This site on diaminopimelate epimerase from Cyanophyceae poses a problem of mixed chemistry. A helix sets acidic side chains beside nonpolar ones, a strand presents an arginine and polar backbone groups, and nearby loops add aromatic rings. A binder must cover this surface without leaving charged or polar groups stranded away from water.

Target sequence: MSARLTPRLSFHKYQGLGNDFILVDNRWQSQPCLSPEEAVALCDRRFGVGADGVIFLLPGQEGADFSMRLFNSDGSEAEMCGNGIRCLARFLQDLGIPGRDGAYQIHTLAGRIVPQ

The starting binder is a nanobody (VHH): QVQLVESGGGLVQAGGSLRLSCAASGASFTLILVTWFRQAPGKEREFVAAVLIGGGSTTYLPSVKGRFTISRDNAKNTVYLQMSSLKPEDTAVYYCGGIWIDPEEPDVINLYWGQGTQVTVSS

Predicted starting complex, target first:
Amino acid sequence: MSARLTPRLSFHKYQGLGNDFILVDNRWQSQPCLSPEEAVALCDRRFGVGADGVIFLLPGQEGADFSMRLFNSDGSEAEMCGNGIRCLARFLQDLGIPGRDGAYQIHTLAGRIVPQ
Amino acid sequence: QVQLVESGGGLVQAGGSLRLSCAASGASFTLILVTWFRQAPGKEREFVAAVLIGGGSTTYLPSVKGRFTISRDNAKNTVYLQMSSLKPEDTAVYYCGGIWIDPEEPDVINLYWGQGTQVTVSS
């Protein structure tokens, strides 16, 4: 009887036009690996990591290459954030993941977004 | 390698109490956050409580607030979940999850879950 260990998360802080985000490589499952309460705690600038939100890179759905979910530092969930999508694209590049025809197709709560 | 070990589960009558422990051990690490989750058969994993290690702030699932208390012993890298006024609907496997950073890899967040400890509350 072996418990499965959750893979090590890859996170980096990224900045886009005055926002910073914790990006989490969450591709092993379709749901965020952190609860909104955990995201609030991690975003705490005094005792946590410090950020305006946590962005989860998730497996694709509905034909997209990947999905994105974003918990703001107050625990609310954003449907989409332009600075966040830009950070996610940079994160994908830093992970060494090539775009399909030079772009990424990302499912979000606001629909499909194609950052480059 | 960091490991999480939960303990303290068992069978208890409704209205009773249990204290769960989550001990983190291993090489050097900086523990950021400890979370308790639970999962009953056929249900999705449910957040229960968390403690931010640096400042000690805590957050609780509304249905357990006032009945459960999360606390920590930094000297032992151990987090406790004191459960009181237990109800049959608290029956579940309780998991401790930890988020920490290896000082040698400060840009990598590590997230691990223990094997779980069974809590059964009889009516």

Every verdict on binding here, like every structure, comes from computation rather than measurement. Numbering runs sequentially along each chain shown, not by an antibody scheme. All mutations are in the binder, and each mutant is built on and compared with the baseline, the best design so far.

## Mutant 1: p.Asn110Lys

With p.Asn110Lys in place, the binder is predicted to match the baseline. Asn110 in CDR3 rests against target Arg8, and lysine brings a like charge near it. Any repulsion seems small, perhaps screened by water. The baseline stays.

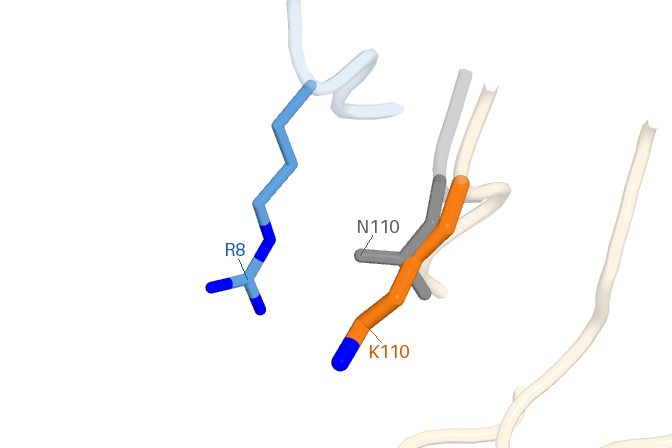
The p.Asn110Lys site beside target Arg8, with the old side chain gray, the new one orange and the target blue. The close-ups each come from a single predicted structure, whose polar contacts are dashed; the description keeps to bonds found in a majority of the models.

## Mutant 2: p.Thr59His/p.Ile109Phe

With p.Thr59His/p.Ile109Phe, computed binding comes out about equal to the baseline. In CDR2, His59 retains target Glu37 and adds Val40. In CDR3, Phe109 keeps the backbone hydrogen bond to target Leu9 and extends its packing from Phe11 to Leu9, Leu42 and Val49. More contact brings no net benefit, and neither mutation is kept.

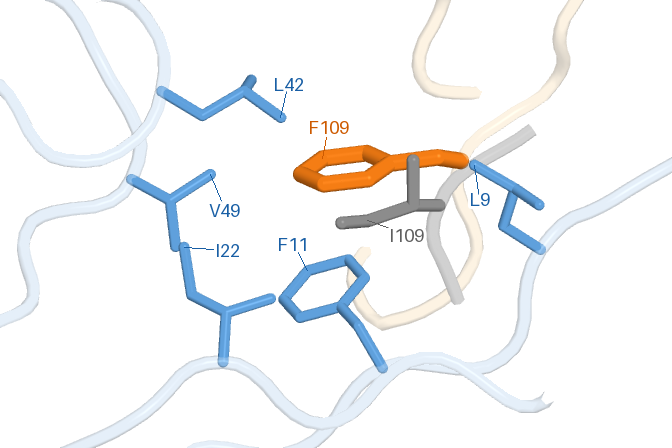
The p.Ile109Phe site with target Leu9, Phe11, Ile22, Leu42 and Val49.

## Mutant 3: p.Asp107Met

For p.Asp107Met, the predicted outcome is a loss of affinity. Asp107 in CDR3 only grazes target Phe11 and His12, whereas Met107 forms a backbone hydrogen bond with Phe11. These contacts do not explain the loss. Aspartate stays.

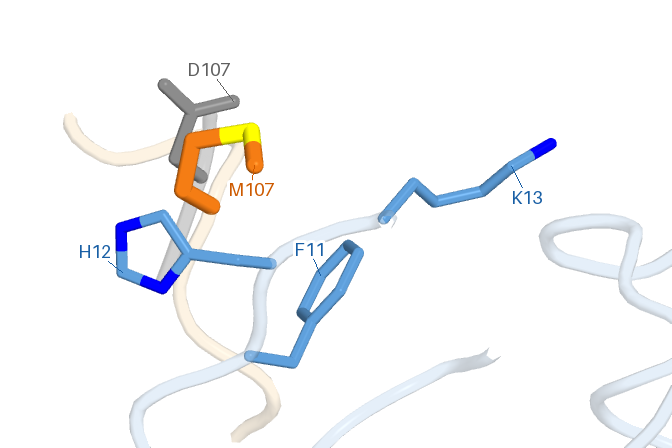
The p.Asp107Met site with target Phe11, His12 and Lys13.

## Mutant 4: p.Leu52Asp

With p.Leu52Asp in place, the binder is predicted to underperform the baseline. Leu52 in CDR2 lies against target Ala41, Asp44 and Phe47, and the mutant cannot be placed reliably. A carboxylate is plausibly a poor partner for nonpolar groups and another acid. Leucine stays.

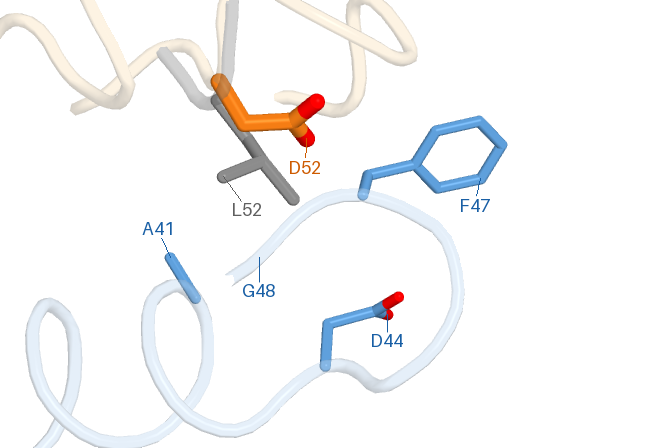
The p.Leu52Asp site with target Ala41, Asp44, Phe47 and Gly48.

## Mutant 5: p.Leu33Pro/p.Asp107Gly

With p.Leu33Pro/p.Asp107Gly, modelled binding comes out far weaker than for the baseline. Beforehand, Leu33 in CDR1 sits on the target helix at Glu38 and Ala41, while Asp107 skims target Phe11 and His12. Afterwards, no trustworthy arrangement emerges. Proline restricts a backbone and glycine loosens it, so either could disturb its loop. The pair is dropped.

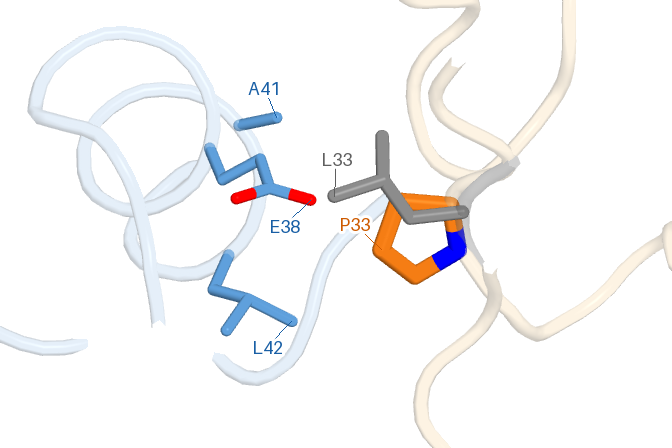
The p.Leu33Pro mutation laid onto the earlier pose, with target Glu38, Ala41 and Leu42.

## Mutant 6: p.Leu33Ala/p.Glu105Ile

For p.Leu33Ala/p.Glu105Ile, the prediction is reduced affinity. Ala33 loses target Glu38 and hardly reaches Ala41, while Ile105 in CDR3 gives up the salt bridge to target Arg8. Either loss could matter, and new hydrogen bonding between binder Leu111 and target Thr6 does not compensate. The baseline stands.

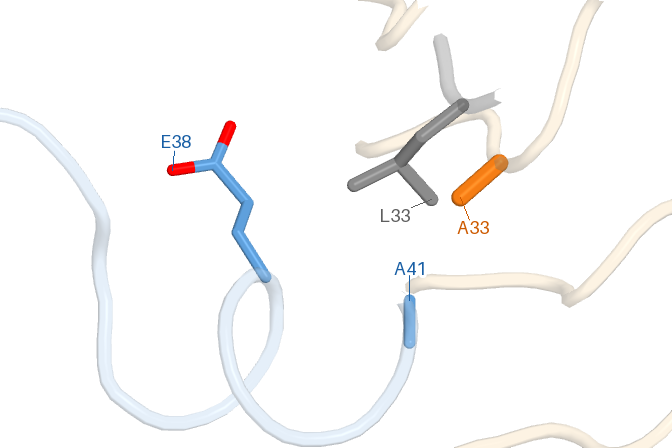
The p.Leu33Ala site with target Glu38 and Ala41.

## Mutant 7: p.Ile99Leu/p.Asp107Gly

With p.Ile99Leu/p.Asp107Gly in place, the binder is predicted to outbind the baseline. Leu99 in CDR3 keeps target Leu42 and adds Glu38, and Gly107 replaces glancing contacts with a backbone hydrogen bond to target Phe11. Binder Ile32 gains target Ala41 and binder Leu111 bonds to the backbone of target Pro7, although binder Thr35 and Phe37 release Glu38. Leucine may fit the helix better, and glycine may ease the loop's approach, but their shares cannot be separated. Both enter the baseline.

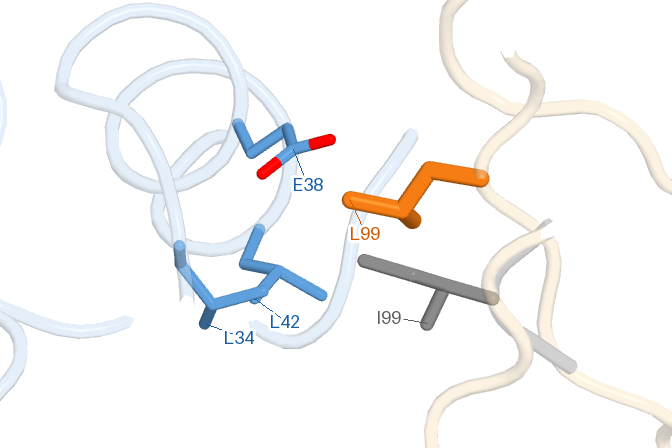
The p.Ile99Leu site with target Leu34, Glu38 and Leu42.

## Mutant 8: p.Leu52Phe/p.Tyr112Leu

With p.Leu52Phe/p.Tyr112Leu, computed binding comes out much weaker. In the baseline, Leu52 meets target Ala41, and Tyr112 in CDR3 lies along target Arg4 and Leu5. The mutant has no dependable placement, so crowding at 52 and a missing ring at 112 are only possible explanations. Neither mutation is kept.

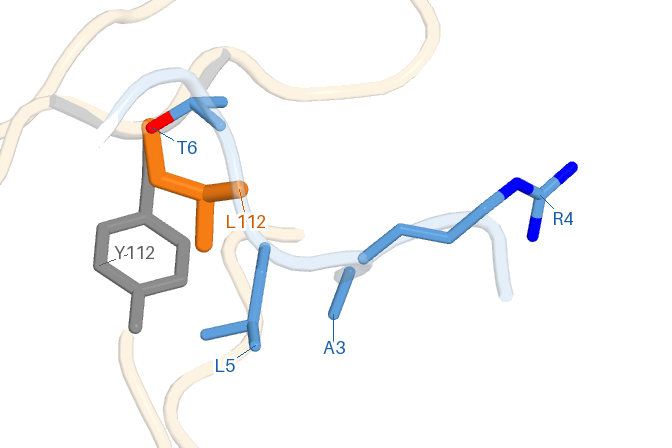
The p.Tyr112Leu mutation laid onto the earlier pose, with target Ala3, Arg4, Leu5 and Thr6.

## Mutant 9: p.Ile101Leu

For p.Ile101Leu, the predicted outcome is a gain of affinity. This CDR3 side chain moves from target Phe11 to the loop at Gly48 and Val49. Binder Ile32 picks up target Leu42, while binder Leu111 loses target Leu9. Because isoleucine and leucine are isomers, the gain probably reflects shape, with the branch one carbon farther out suiting this loop. Leu101 joins the baseline.

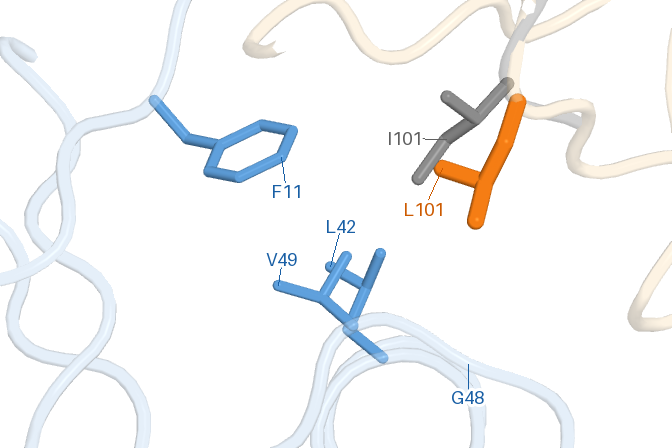
The p.Ile101Leu site with target Phe11, Leu42, Gly48 and Val49.

## Mutant 10: p.Leu33Arg/p.Tyr112Arg

With p.Leu33Arg/p.Tyr112Arg in place, the binder is predicted to fall far below the baseline. Leu33 covers target Glu37, Glu38 and Ala41, and Tyr112 touches target Thr6, but the arginine mutant cannot be positioned with confidence. Nearby acids do not guarantee that a positive charge fits, perhaps because leucine uses their carbon stems. The pair is discarded.

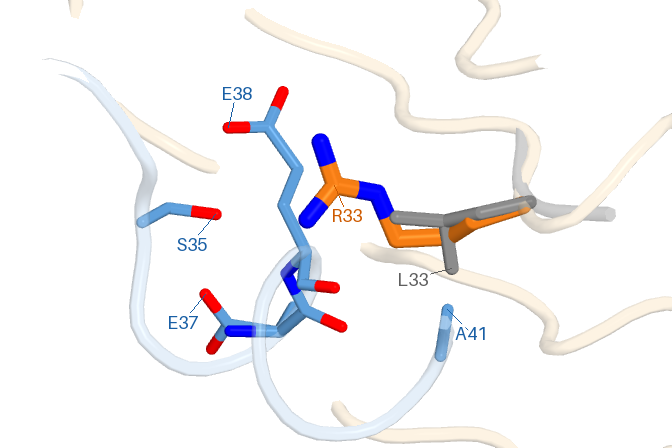
The p.Leu33Arg mutation laid onto the earlier pose, with target Ser35, Glu37, Glu38 and Ala41.

## Mutant 11: p.Gly55Ser/p.Leu101Pro

With p.Gly55Ser/p.Leu101Pro, modelled binding comes out weaker. Ser55 in CDR2 firms up a faint contact with target Phe47, but Pro101 abandons target Gly48 and Val49. The binder shifts, and its Ile32 leaves target Ala41 and Leu42 for Gly48. Losing the leucine's packing is a likely cause, though it is not isolated. The baseline holds.

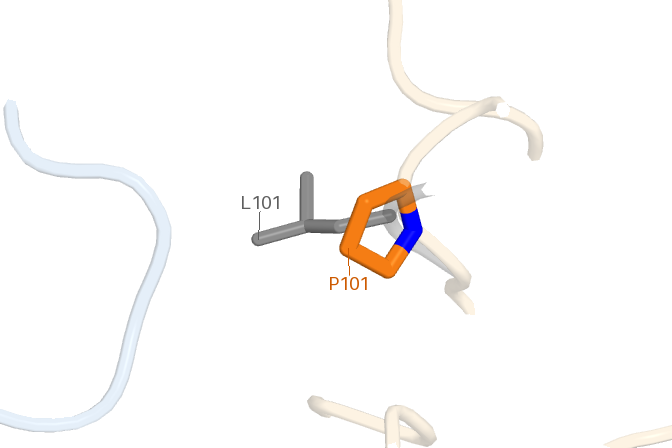
The p.Leu101Pro site, with the old binder laid onto the new pose and no target residue near enough to draw.

## Mutant 12: p.Ile32Thr/p.Val108Ser

For p.Ile32Thr/p.Val108Ser, the prediction is a large loss of affinity. Ile32 in CDR1 rests on target Ala41 and Leu42, whereas Thr32 merely brushes target Phe47. Ser108 in CDR3 still meets target Arg8, as valine does. Both mutations trade hydrocarbon for a hydroxyl, which probably weakens nonpolar packing. Neither is retained.

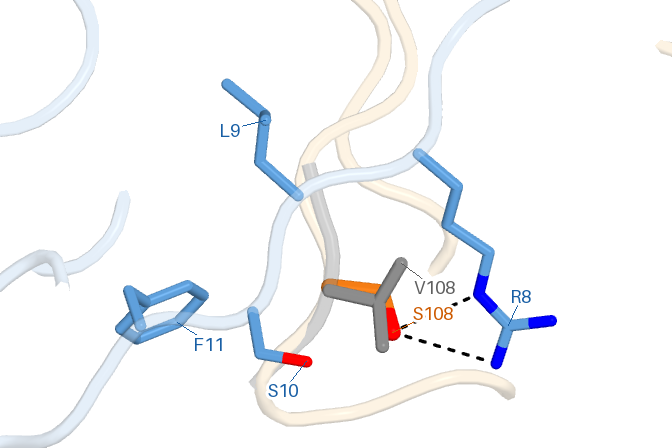
The p.Val108Ser site with target Arg8, Leu9, Ser10 and Phe11.

## Mutant 13: p.Leu33Val

With p.Leu33Val in place, the binder is expected to underperform the baseline. Valine holds target Glu38 and Ala41 but loses Glu37, which binder Thr59 now touches. Being nonpolar seems insufficient here without leucine's reach, and Leu33 stays.

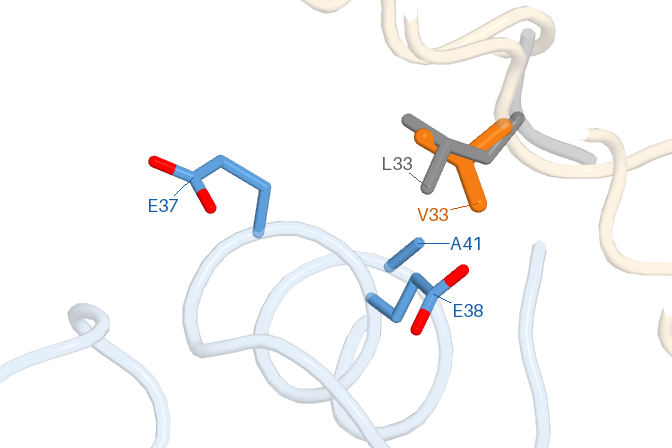
The p.Leu33Val site with target Glu37, Glu38 and Ala41.

## Mutant 14: p.Gly107Leu

With p.Gly107Leu, computed binding comes out weaker. Leucine preserves the backbone hydrogen bond to target Phe11 and adds packing against it, so the contacts do not account for the decline. Since methionine also fares poorly here, the loop may prefer glycine's small size or backbone freedom. Gly107 stays.

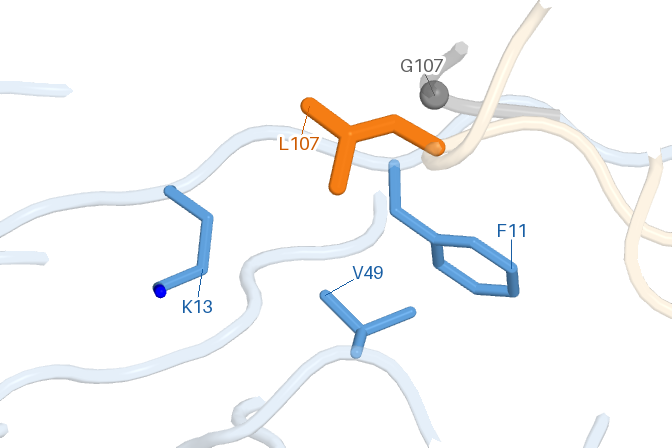
The p.Gly107Leu site with target Phe11, Lys13 and Val49.

## Mutant 15: p.Leu33Pro

For p.Leu33Pro alone, the predicted outcome is a large loss of affinity. Proline keeps target Glu38 and Ala41 but loses Glu37. The pose moves, parting binder Ile32 from target Leu42 and binder Leu52 from target Ala41. The short, rigid ring probably disrupts how the binder sits on the helix, which could also explain mutant 5. It is rejected.

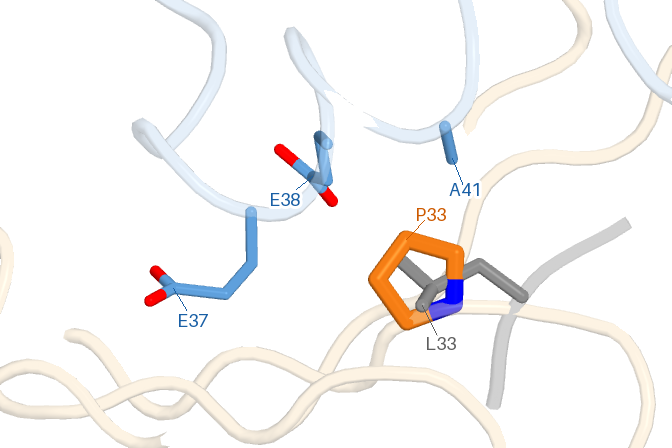
The p.Leu33Pro site with target Glu37, Glu38 and Ala41.

## Mutant 16: p.Gly97Arg/p.Ile109Ala

With p.Gly97Arg/p.Ile109Ala in place, the binder is predicted to outbind the baseline. Gly97 in CDR3 has no lasting contact, but Arg97 forms a salt bridge with target Glu38. Ala109 sheds packing on target Leu9 and Leu42 while keeping Phe11 and the backbone bond to Leu9, and binder Leu111 regains Leu9. The charge pair is an attractive explanation, although neither mutation is tested alone. Both enter the baseline.

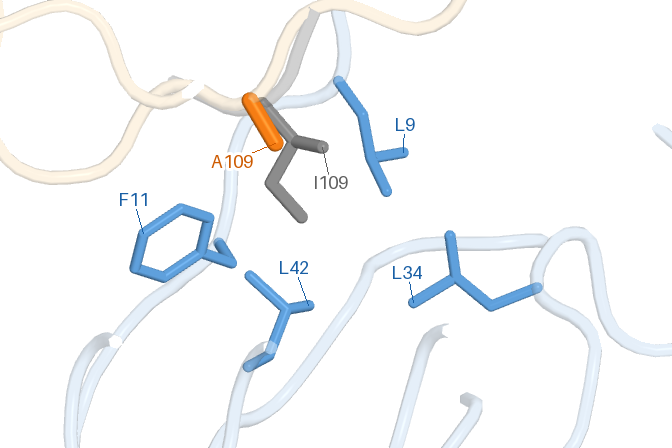
The p.Ile109Ala site with target Leu9, Phe11, Leu34 and Leu42.

## Mutant 17: p.Leu33Pro/p.Asn110Lys

With p.Leu33Pro/p.Asn110Lys, modelled binding comes out far weaker. Pro33 loses both target glutamates and retains only Ala41, while Lys110 replaces light contact with target Pro7 and Arg8 by a like charge near Arg8. The earlier single mutants point to proline as the main cause. The baseline is unchanged.

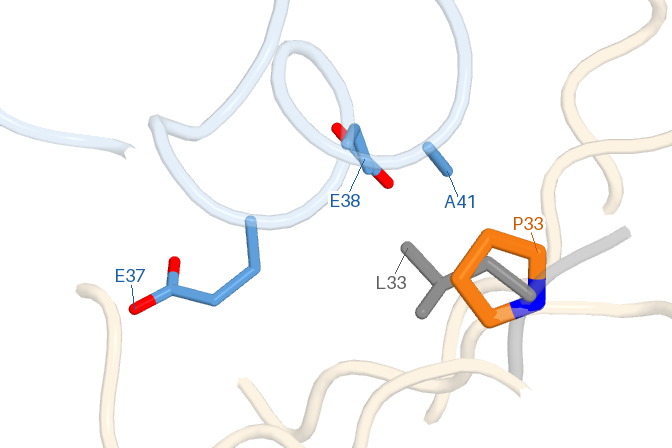
The p.Leu33Pro site in this double mutant, with target Glu37, Glu38 and Ala41.

## Mutant 18: p.Ile32Met/p.Val108Tyr

For p.Ile32Met/p.Val108Tyr, the prediction is a steep loss of affinity. Met32 keeps target Leu42 but trades Ala41 for Gly48 and Val49, and Tyr108 reaches target Ser10 as well as Arg8. The binder shifts, taking its Leu33 and Ala50 off target Glu37 and its Leu99 off target Glu38. The longer side chains may unsettle the fit on the helix. Neither is kept.

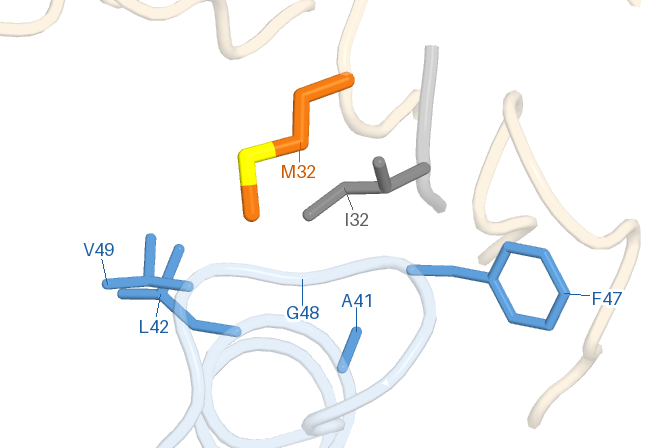
The p.Ile32Met site with target Ala41, Leu42, Phe47, Gly48 and Val49.

## The resulting design

The best design is mutant 16, which carries p.Gly97Arg/p.Ile99Leu/p.Ile101Leu/p.Asp107Gly/p.Ile109Ala and is predicted to bind far better than the start, with a confidently modelled interface.

Final sequence: QVQLVESGGGLVQAGGSLRLSCAASGASFTLILVTWFRQAPGKEREFVAAVLIGGGSTTYLPSVKGRFTISRDNAKNTVYLQMSSLKPEDTAVYYCRGLWLDPEEPGVANLYWGQGTQVTVSS

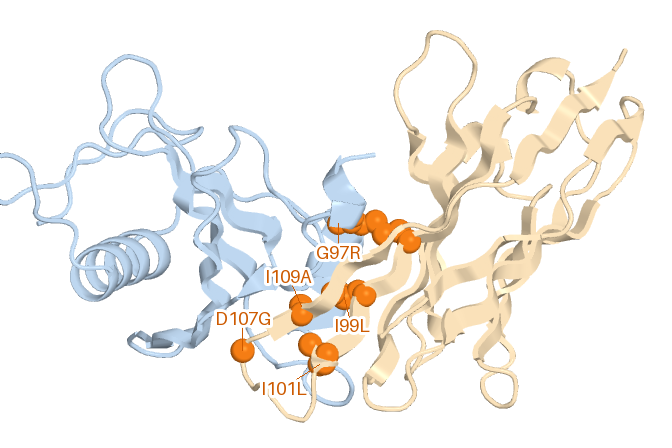
The whole final complex, with the target pale blue, the binder pale orange and side chains that differ from the start as orange spheres.

## What this target wants

On the target helix, the predictions favor branched aliphatic side chains: binder Ile32, Leu33, Leu52 and Leu99 together cover target Glu37, Glu38, Ala41 and Leu42. Binder Leu101 extends this patch to target Phe11, Gly48 and Val49. Single mutants support leucine at 33, 52 and 101, while the evidence at 32 and 99 comes from pairs.

Along the target strand and its flanks, the favored design uses backbone hydrogen bonds from binder Gly107, Ala109 and Leu111 to target Phe11, Leu9 and Pro7, with glycine preferred at 107 and alanine sufficient at 109. It also pairs binder Arg97 with target Glu38, and binder Glu105 with target Arg8, against which binder Val108 rests.

The predictions disfavor proline or a shorter side chain at binder position 33, aspartate at 52, and methionine or leucine at 107. With less certainty about individual causes, they also argue against polar or longer replacements at 32 and 108, proline at 101, and replacing Tyr112. Overall, they favor well-matched shape over simply adding contacts.